The target is a glyoxalase-like domain-containing protein from Moheibacter.

Target sequence: MEKPKYVQGSINWRDLTTYKADELREFYQSVAGWTSQGLDMKDGENAYQDYVMKDAKGNSVAGICHSRGANTGVPPQWVAYISVENVDESVENALKLGGKLLKEYKSKEGTLFYAMIEDPAGAVFALAKI

Starting binder: MSEEEKEELREDLREAVKMVLEAVEELREEGSSEKFKEARKELERIIKKYGLKIDKEYEAGNLVIQIGMFIIAGGFDSIEDLVDYLEDKVN

The predicted pose of the binder on its target:
């Protein structure tokens, strides 16, 4: 399977991480007409679900996730995933312009393929390598 | 761990990542997938085979779903990035 081919600067995913994921799943289903598919998760012995949200045609459009496990500490806002060719360069530019790096993942060669950033106005987004 | 065992481990982890790729494709096309459970079981087998440990926060099932999310979001250069991530998390 090949990864999707995205364009520099496009927004191709978005997540909401929240302490009220079950309630907000129902909220967005009512407000936006979304449906959802649960993904089985665990936090120690406790099972729970995070959600993939879907539009009226069944296309996956967003994640709604609990603020648990690996998502602990992710700011509770909609986080757009902006696709970029070079995550390292984009992070460097963000830091020069007053942004803050919140989270990152690197390849074995040491190059970034993912970064979560707070912009100078406090909004949070993610950079995903094309 | 010997260099041969490290390479064998990495190959096993690569196969687990490929199972997650198939699970995501199935999720996109059919709205759900049982292959996430198969990938979780395979990762659990690998952890036991090599005597590895993962952080409690990153239980095998949660790692499988995290890999799935990277695949969905497109945040990786090749599957090797996802194998690198997984290898780092299983110590």
């Amino acid at each position: 399977m090949e990864k999707p081919k995205y364009v520099q600067g496009s927004i191709n995913w978005r997540d909401l991480t929240t302490y009220k994921a079950d309630e907000l799943r129902e909220f967005y289903q009512s407000v936006a007409g979304w449906t959802s598919q649960g993904l089985d998760m665990k936090d120690g012995e406790n099972a729970y679900q995070d959600y993939v949200m879907k539009d009226a045609k069944g296309n996956s459009v967003a994640g709604i996730c609990h603020s648990r496990g690996a998502n602990t500490g992710v700011p509770p806002q909609w986080v757009a995933y902006i696709s970029v060719e070079n995550v390292d360069e984009s992070v460097e530019n963000a830091l020069k312009l007053g942004g803050k790096l919140l989270k990152e993942y690197k390849s074995k060669e040491g190059t970034l393929f993912y970064a979560m950033i707070e912009d100078p106005a406090g909004a949070v987004f993610a950079l995903a390598k094309i | 761990m010997s260099e041969e065992e490290k390479e064998e481990l990495r190959e096993d982890l690569r196969e687990a990542v490929k199972m997650v790729l198939e699970a995501v494709e199935e999720l996109r096309e059919e709205g759900s997938s049982e292959k996430f459970k198969e990938a979780r079981k395979e990762l659990e087998r690998i952890i036991k085979k090599y005597g590895l440990k993962i952080d409690k926060e990153y239980e095998a099932g949660n790692l499988v779903i995290q890999i799935g999310m990277f695949i969905i979001a497109g945040g990786f250069d090749s599957i090797e990035d996802l194998v690198d991530y997984l290898e780092d998390k299983v110590n």

All structures here are computed, so every effect on binding is a prediction, not a measurement.

## Trial 1: E57D

The binder's loop residue E57 grazes target G69 and A70. What does shortening it with E57D do?

Prediction: Binding is about the same. D57 forms a backbone-to-backbone hydrogen bond with target A70, to no evident benefit. The starting design remains the baseline.

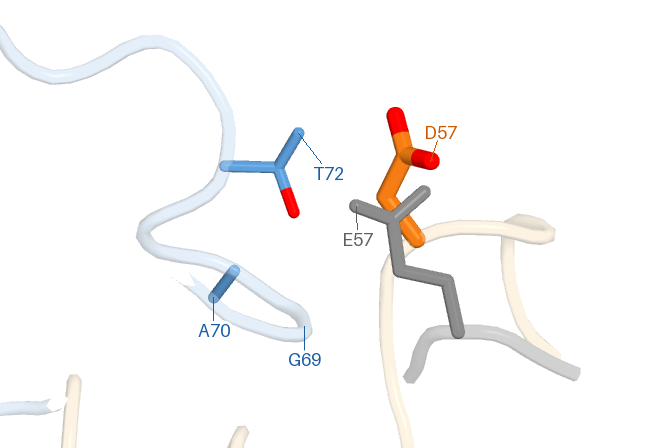
E57D near target G69, A70 and T72, with the old side chain gray, the new one orange and target residues blue. Dashes in these pictures mark polar contacts in a single prediction; the discussion ignores those that don't recur across predictions.

## Trial 2: R28K

In binder helix 1, R28 lightly touches target P4 and Y6. Does R28K, which keeps the positive charge, make a difference?

Prediction: There is little change, and the baseline stays. K28 finds no steady target contact, suggesting that the arginine's light touch contributes little here.

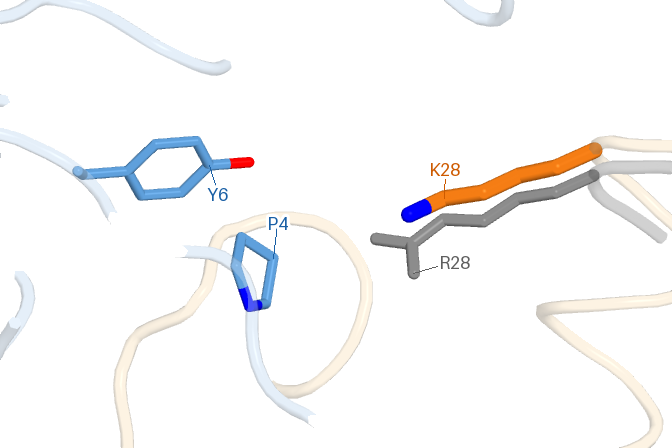
R28K beside target P4 and Y6.

## Trial 3: G74D+Y85W

Binder G74, in helix 3, skims target K3, Y6, A128 and K129, while Y85 in helix 4 rests on target Y105. What happens when G74D+Y85W enlarges both?

Prediction: The design is predicted to bind more weakly and is dropped. The model cannot place it reliably. Either larger side chain might crowd the interface, but their effects cannot be separated.

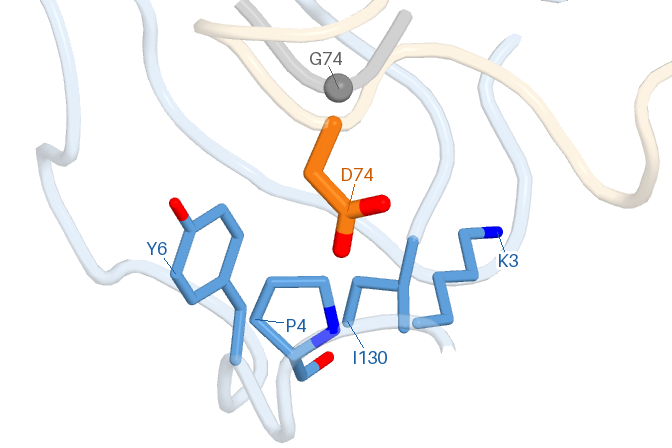
G74D with target K3, P4, Y6 and I130.

## Trial 4: F36W+I71V

F36 in binder helix 2 lies against target L39, and I71 in helix 3 brushes target P4. How does F36W+I71V, enlarging one and trimming the other, fare?

Prediction: It comes out roughly level, and the baseline stands. Its modeled position is uncertain, however, so this is weak evidence that either edit fits.

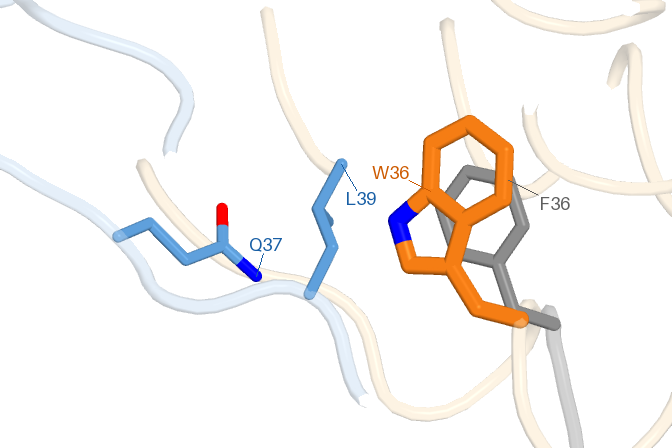
F36W near target Q37 and L39.

## Trial 5: D81L

D81 in binder helix 4 sits against target F113, close to the like charge of target E109. What does the nonpolar replacement D81L do?

Prediction: The design is predicted to bind more tightly and becomes the baseline. L81 nestles against target S107, F113 and K129. Leucine probably helps by removing charge repulsion and giving the aromatic ring a greasy partner. Elsewhere, binder A73 gains a backbone hydrogen bond to target S83, while binder L21, F76 and D77 lose some packing.

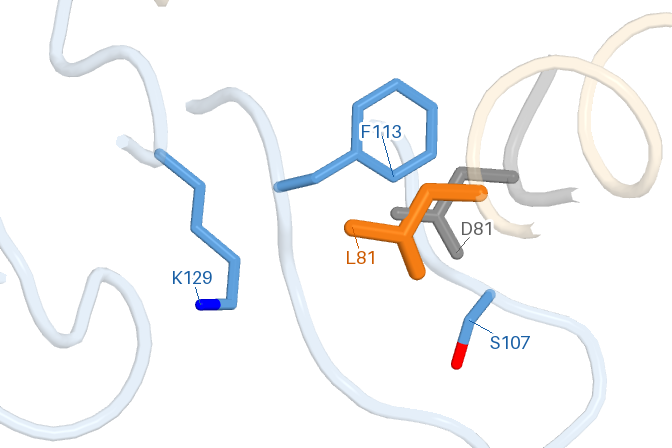
D81L among target S107, F113 and K129.

## Trial 6: E59D

Binder loop residue E59 leans on target K42. Does the shorter acid of E59D matter?

Prediction: Binding hardly shifts, so the baseline keeps E59. D59 still meets target K42. Binder D77 gains a salt bridge to target K3 while binder N62 loses its hydrogen bond to the target K42 backbone, possibly an even trade.

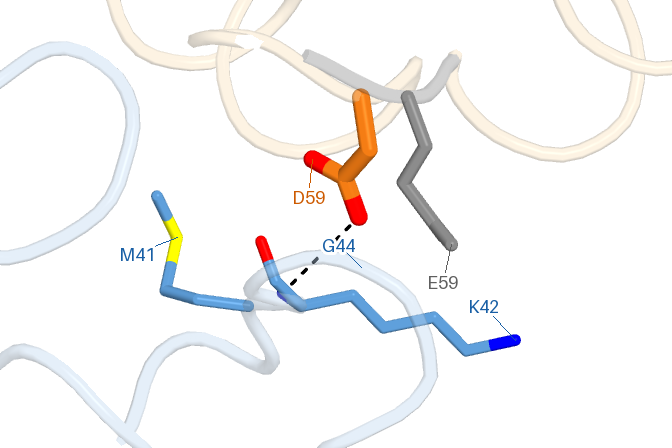
E59D beside target M41, K42 and G44.

## Trial 7: L81V+E87D

In binder helix 4, L81 contacts target S107, F113 and K129, and E87 forms a salt bridge with target K108. What if L81V+E87D shortens both?

Prediction: No clear difference emerges, and neither edit is kept. V81 retains only target F113, while D87 preserves the salt bridge. A smaller nonpolar residue may suffice at 81.

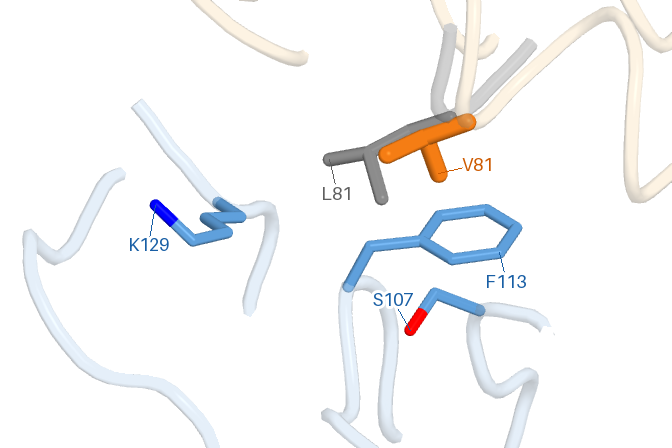
L81V with target S107, F113 and K129.

## Trial 8: L27F+L81M

L27 in binder helix 1 just reaches target Q37 and S60, while binder L81 lies against target S107, F113 and K129. What comes of L27F+L81M?

Prediction: The pair roughly ties the baseline, which stays. F27 presses on target Q37, L39 and V52, and M81 adds target T111 to leucine's contacts. The broader contact brings no predicted gain.

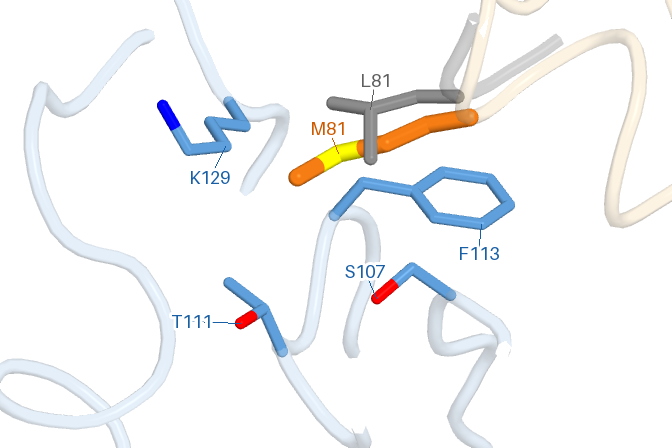
L81M among target S107, T111, F113 and K129.

## Trial 9: G31A+F70H

The backbone of binder loop residue G31 hydrogen-bonds to target K54. F70 in helix 3 sits among target Y105, F113 and Y114. How does G31A+F70H affect binding?

Prediction: The result is a large predicted loss, with no dependable bound arrangement, and the pair is discarded. The more polar histidine may suit the aromatic cluster poorly, or the loop may need glycine's backbone freedom.

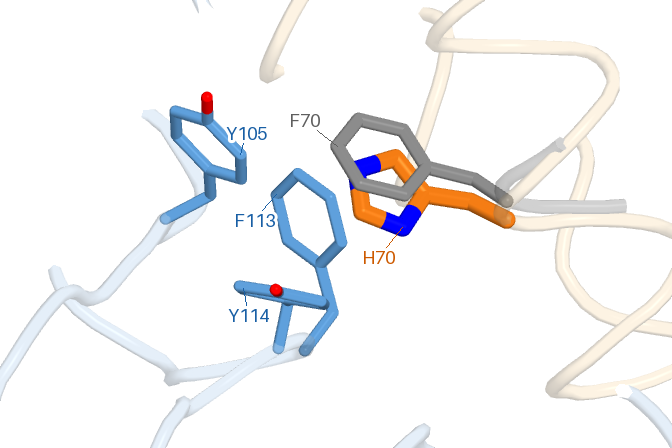
F70H with target Y105, F113 and Y114.

## Trial 10: E59P+Y85F

Binder E59 touches target K42 from its loop, and Y85 in helix 4 meets target Y105 and F113. Where does E59P+Y85F lead?

Prediction: The pair is predicted to boost binding and joins the baseline. Both residues keep their partners, and binder R28 now rests on target P4. Proline may stiffen the loop, and phenylalanine may avoid burying a hydroxyl group, but neither edit can take sole credit.

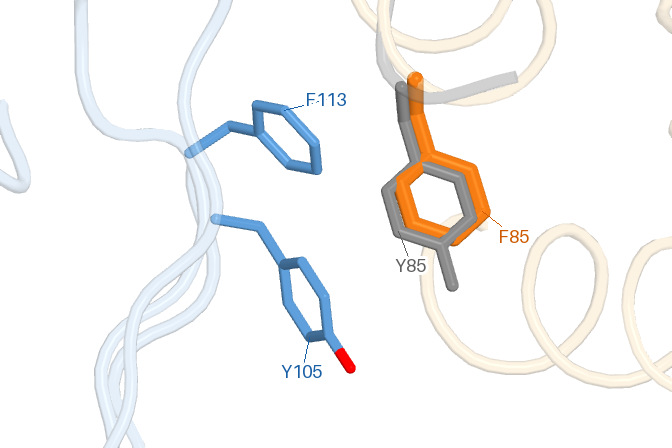
Y85F beside target Y105 and F113.

## Trial 11: N62R+F70E

In binder helix 3, N62 lies on target M41 and hydrogen-bonds to the target K42 backbone, while F70 contacts target Y105, F113 and Y114. What if N62R+F70E charges both positions?

Prediction: The design is far less likely to bind, by the model, and is set aside. Its placement is too uncertain to read contacts. Burying an acid among aromatic rings is probably costly, and arginine may not reproduce asparagine's hydrogen bond.

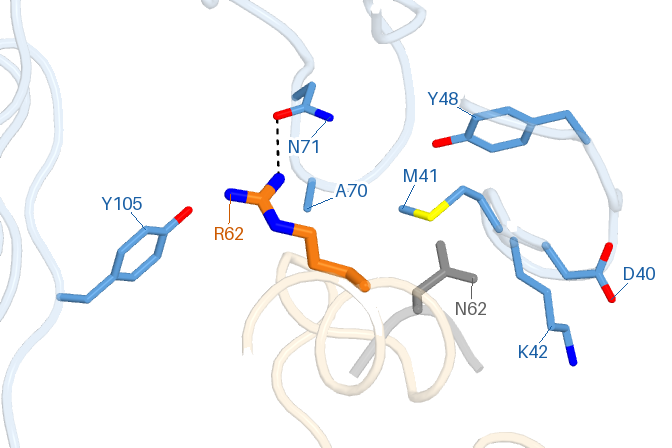
N62R amid target residues including D40, M41, K42 and Y48.

## Trial 12: M69L+E87T

M69 in binder helix 3 touches target W13, Y81 and Y114, and E87 in helix 4 pairs with target K108. What is the effect of M69L+E87T?

Prediction: Binding is essentially unchanged, and the baseline holds. L69 keeps target W13 and Y81. T87 loses the salt bridge, which therefore seems dispensable, although new packing between binder Y58 and target Y105 may compensate.

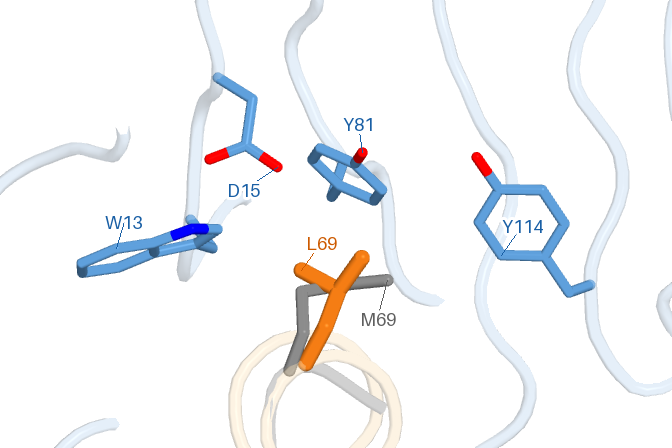
M69L with target W13, D15, Y81 and Y114.

## Trial 13: E25D+S33A

E25 in binder helix 1 has no steady target partner, and loop residue S33 grazes target Q37. What follows from E25D+S33A?

Prediction: A large predicted gain makes this the new baseline. D25 forms a salt bridge with target K3, and A33 settles against target Q37. Binder L27 also picks up target V52, and binder D77 pairs with target K5. These scattered changes suggest a better overall fit, without showing which edit is responsible.

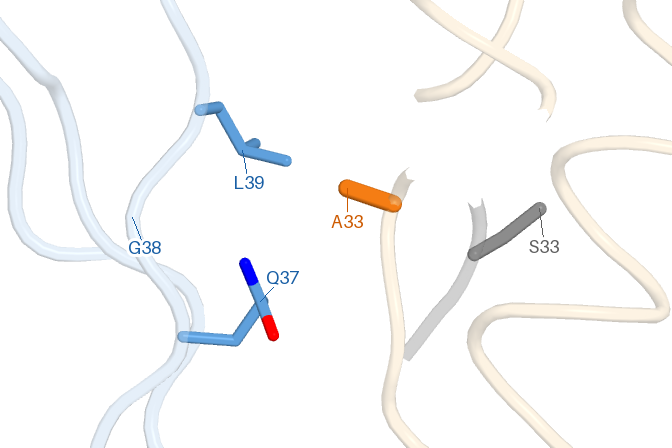
S33A near target Q37, G38 and L39, with the old binder laid onto the new pose.

## Trial 14: E57D+M69K

Binder E57 now rests on target A70 from its loop, and M69 in helix 3 on target W13. How does E57D+M69K compare?

Prediction: It is about even and is not carried forward. D57 contacts target G69 and A70. K69 trades target W13 for target Y81 and a salt bridge to target D15, which may just offset the cost of partly burying a charge.

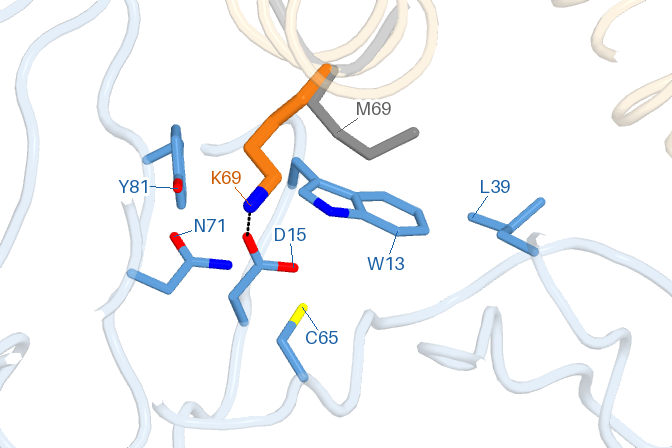
M69K amid target residues including W13, D15 and Y81.

## Trial 15: I67V+M69K

In binder helix 3, I67 has no lasting target contact, while M69 touches target W13. What does I67V+M69K do?

Prediction: The pair is predicted to diminish binding and is dropped. K69 again reaches target D15 and Y81, and V67 has no steady partner, but the salt bridges to target K3 and K5 disappear. Since K69 is tolerated alongside E57D, valine may be disturbing the binder's own packing, though it is not tested alone.

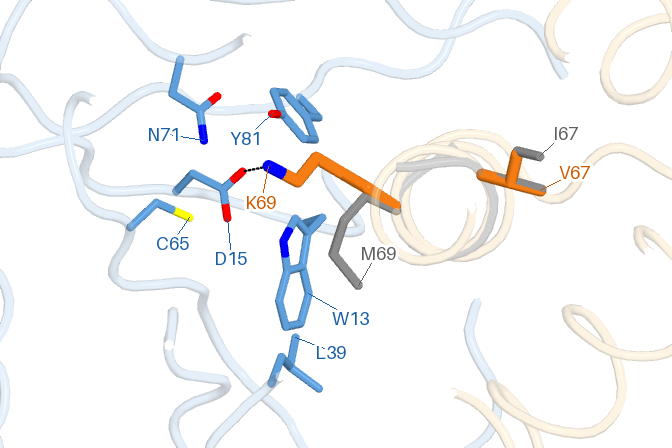
I67V+M69K with target residues including W13, D15 and Y81.

## Trial 16: G31Q+F85V

Binder loop residue G31 makes a backbone hydrogen bond to target K54, and F85 in helix 4 spans target Y105 and F113. How does G31Q+F85V fare?

Prediction: It is predicted to bind more weakly, so the baseline stays. Q31 touches target K54 and G58, but the hydrogen bond passes to binder L27. V85 loses target Y105, and the salt bridges to target K3 and K5 vanish. Reduced aromatic packing or a changed loop shape could be responsible.

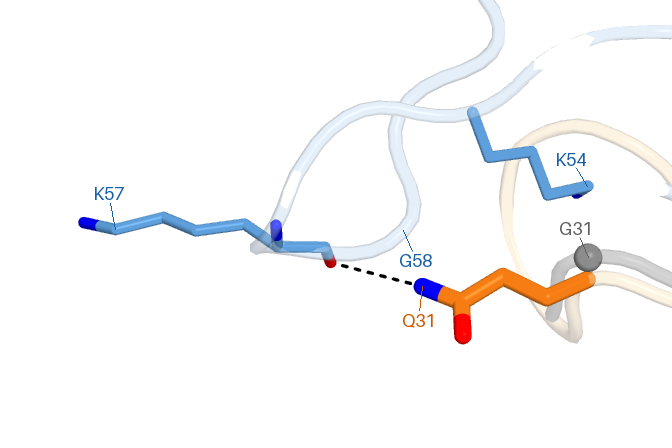
G31Q beside target K54, K57 and G58.

## Trial 17: L27F

L27 in binder helix 1 now sits against target Q37 and V52. What does L27F do on its own?

Prediction: This edit is predicted to diminish binding sharply and is rejected. F27 contacts target V52 and S60, while binder A33 loses target Q37 and binder D77 loses target K5. The same edit is tolerated alongside L81M in trial 8, so the present fit may leave less room for a ring.

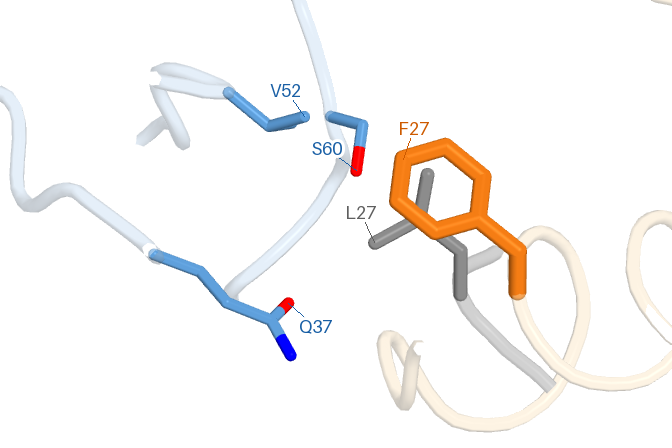
L27F among target Q37, V52 and S60.

## Trial 18: D25E+E57K

D25 in binder helix 1 pairs with target K3, and loop residue E57 lies on target A70. What happens when D25E+E57K lengthens one acid and reverses the other's charge?

Prediction: Binding barely moves, and the baseline is retained. E25 loses the salt bridge and only brushes target M1, while K57 skims target A70. This hints that the D25 bridge alone does not explain trial 13.

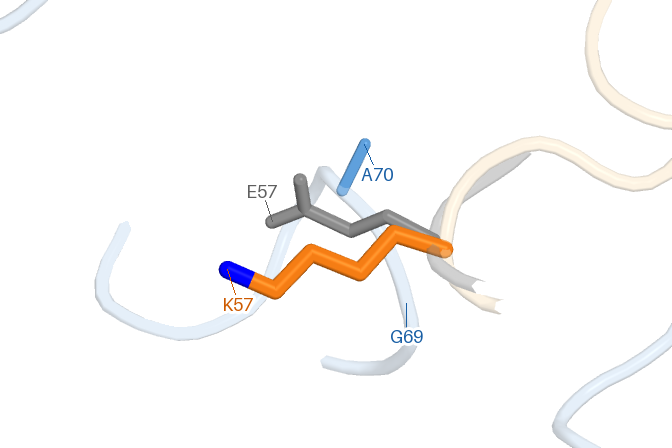
E57K near target G69 and A70.

## Trial 19: G61T

G61 in binder helix 3 makes glancing contact with target D40. What does adding a side chain through G61T do?

Prediction: The outcome is much the same, and the edit is not kept. T61 hydrogen-bonds to the target D40 backbone and touches target M41 and K42. The contacts do not explain the lack of benefit.

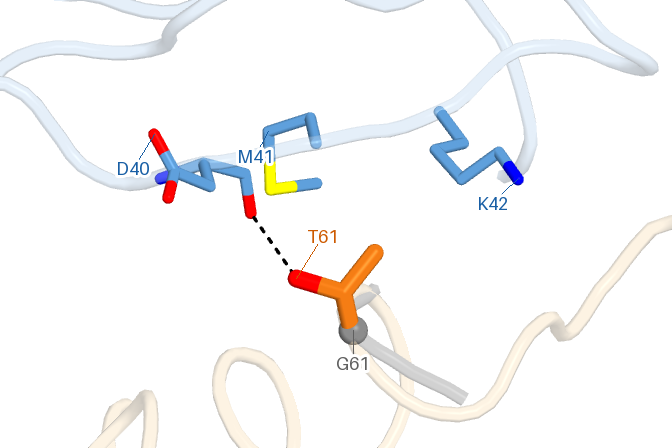
G61T beside target D40, M41 and K42.

## What this target wants

The best design is the baseline from trial 13, carrying E25D+S33A+E59P+D81L+Y85F. It is predicted to bind much more tightly than the start, with a confidently modeled interface.

Final binder: MSEEEKEELREDLREAVKMVLEAVDELREEGSAEKFKEARKELERIIKKYGLKIDKEYPAGNLVIQIGMFIIAGGFDSIELLVDFLEDKVN

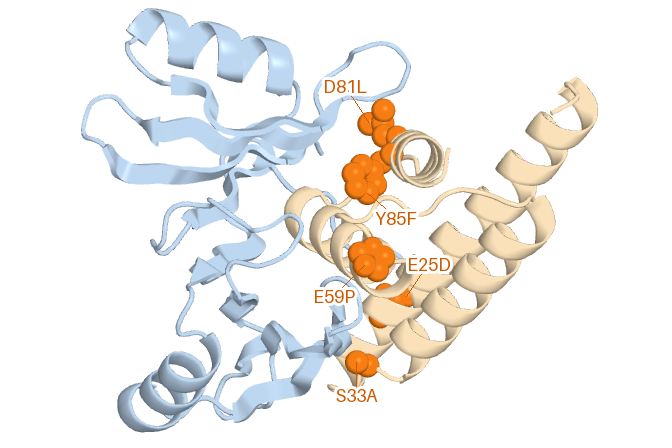
The final complex, with the target pale blue, the binder pale orange and side chains that differ from the start as orange spheres.

The predictions favor nonpolar cover for the target's aromatic patch of Y105, F113 and Y114, supplied by binder F70 and F85. Beside it, binder position 81 does better with leucine than with an acid, the only gain traced to a single edit. Valine and methionine appear tolerated there.

Binder helix 3 extends the modeled packing, with I65 on target L39 and M41, M69 and I72 on target W13, and A73 on target Y81. Binder N62 adds a hydrogen bond to the target K42 backbone. Around the edges, the favored binder has leucine at 27, glycine at 31, alanine at 33 and proline at 59. Its acids at 25, 77 and 87 meet target lysines, though the bridges from 25 and 87 seem optional.

The predictions argue against phenylalanine at binder position 27 in this design. Paired edits also caution against polar or charged residues at 70, arginine at 62, valine at 67, valine or tryptophan at 85, and replacing the glycines at 31 and 74.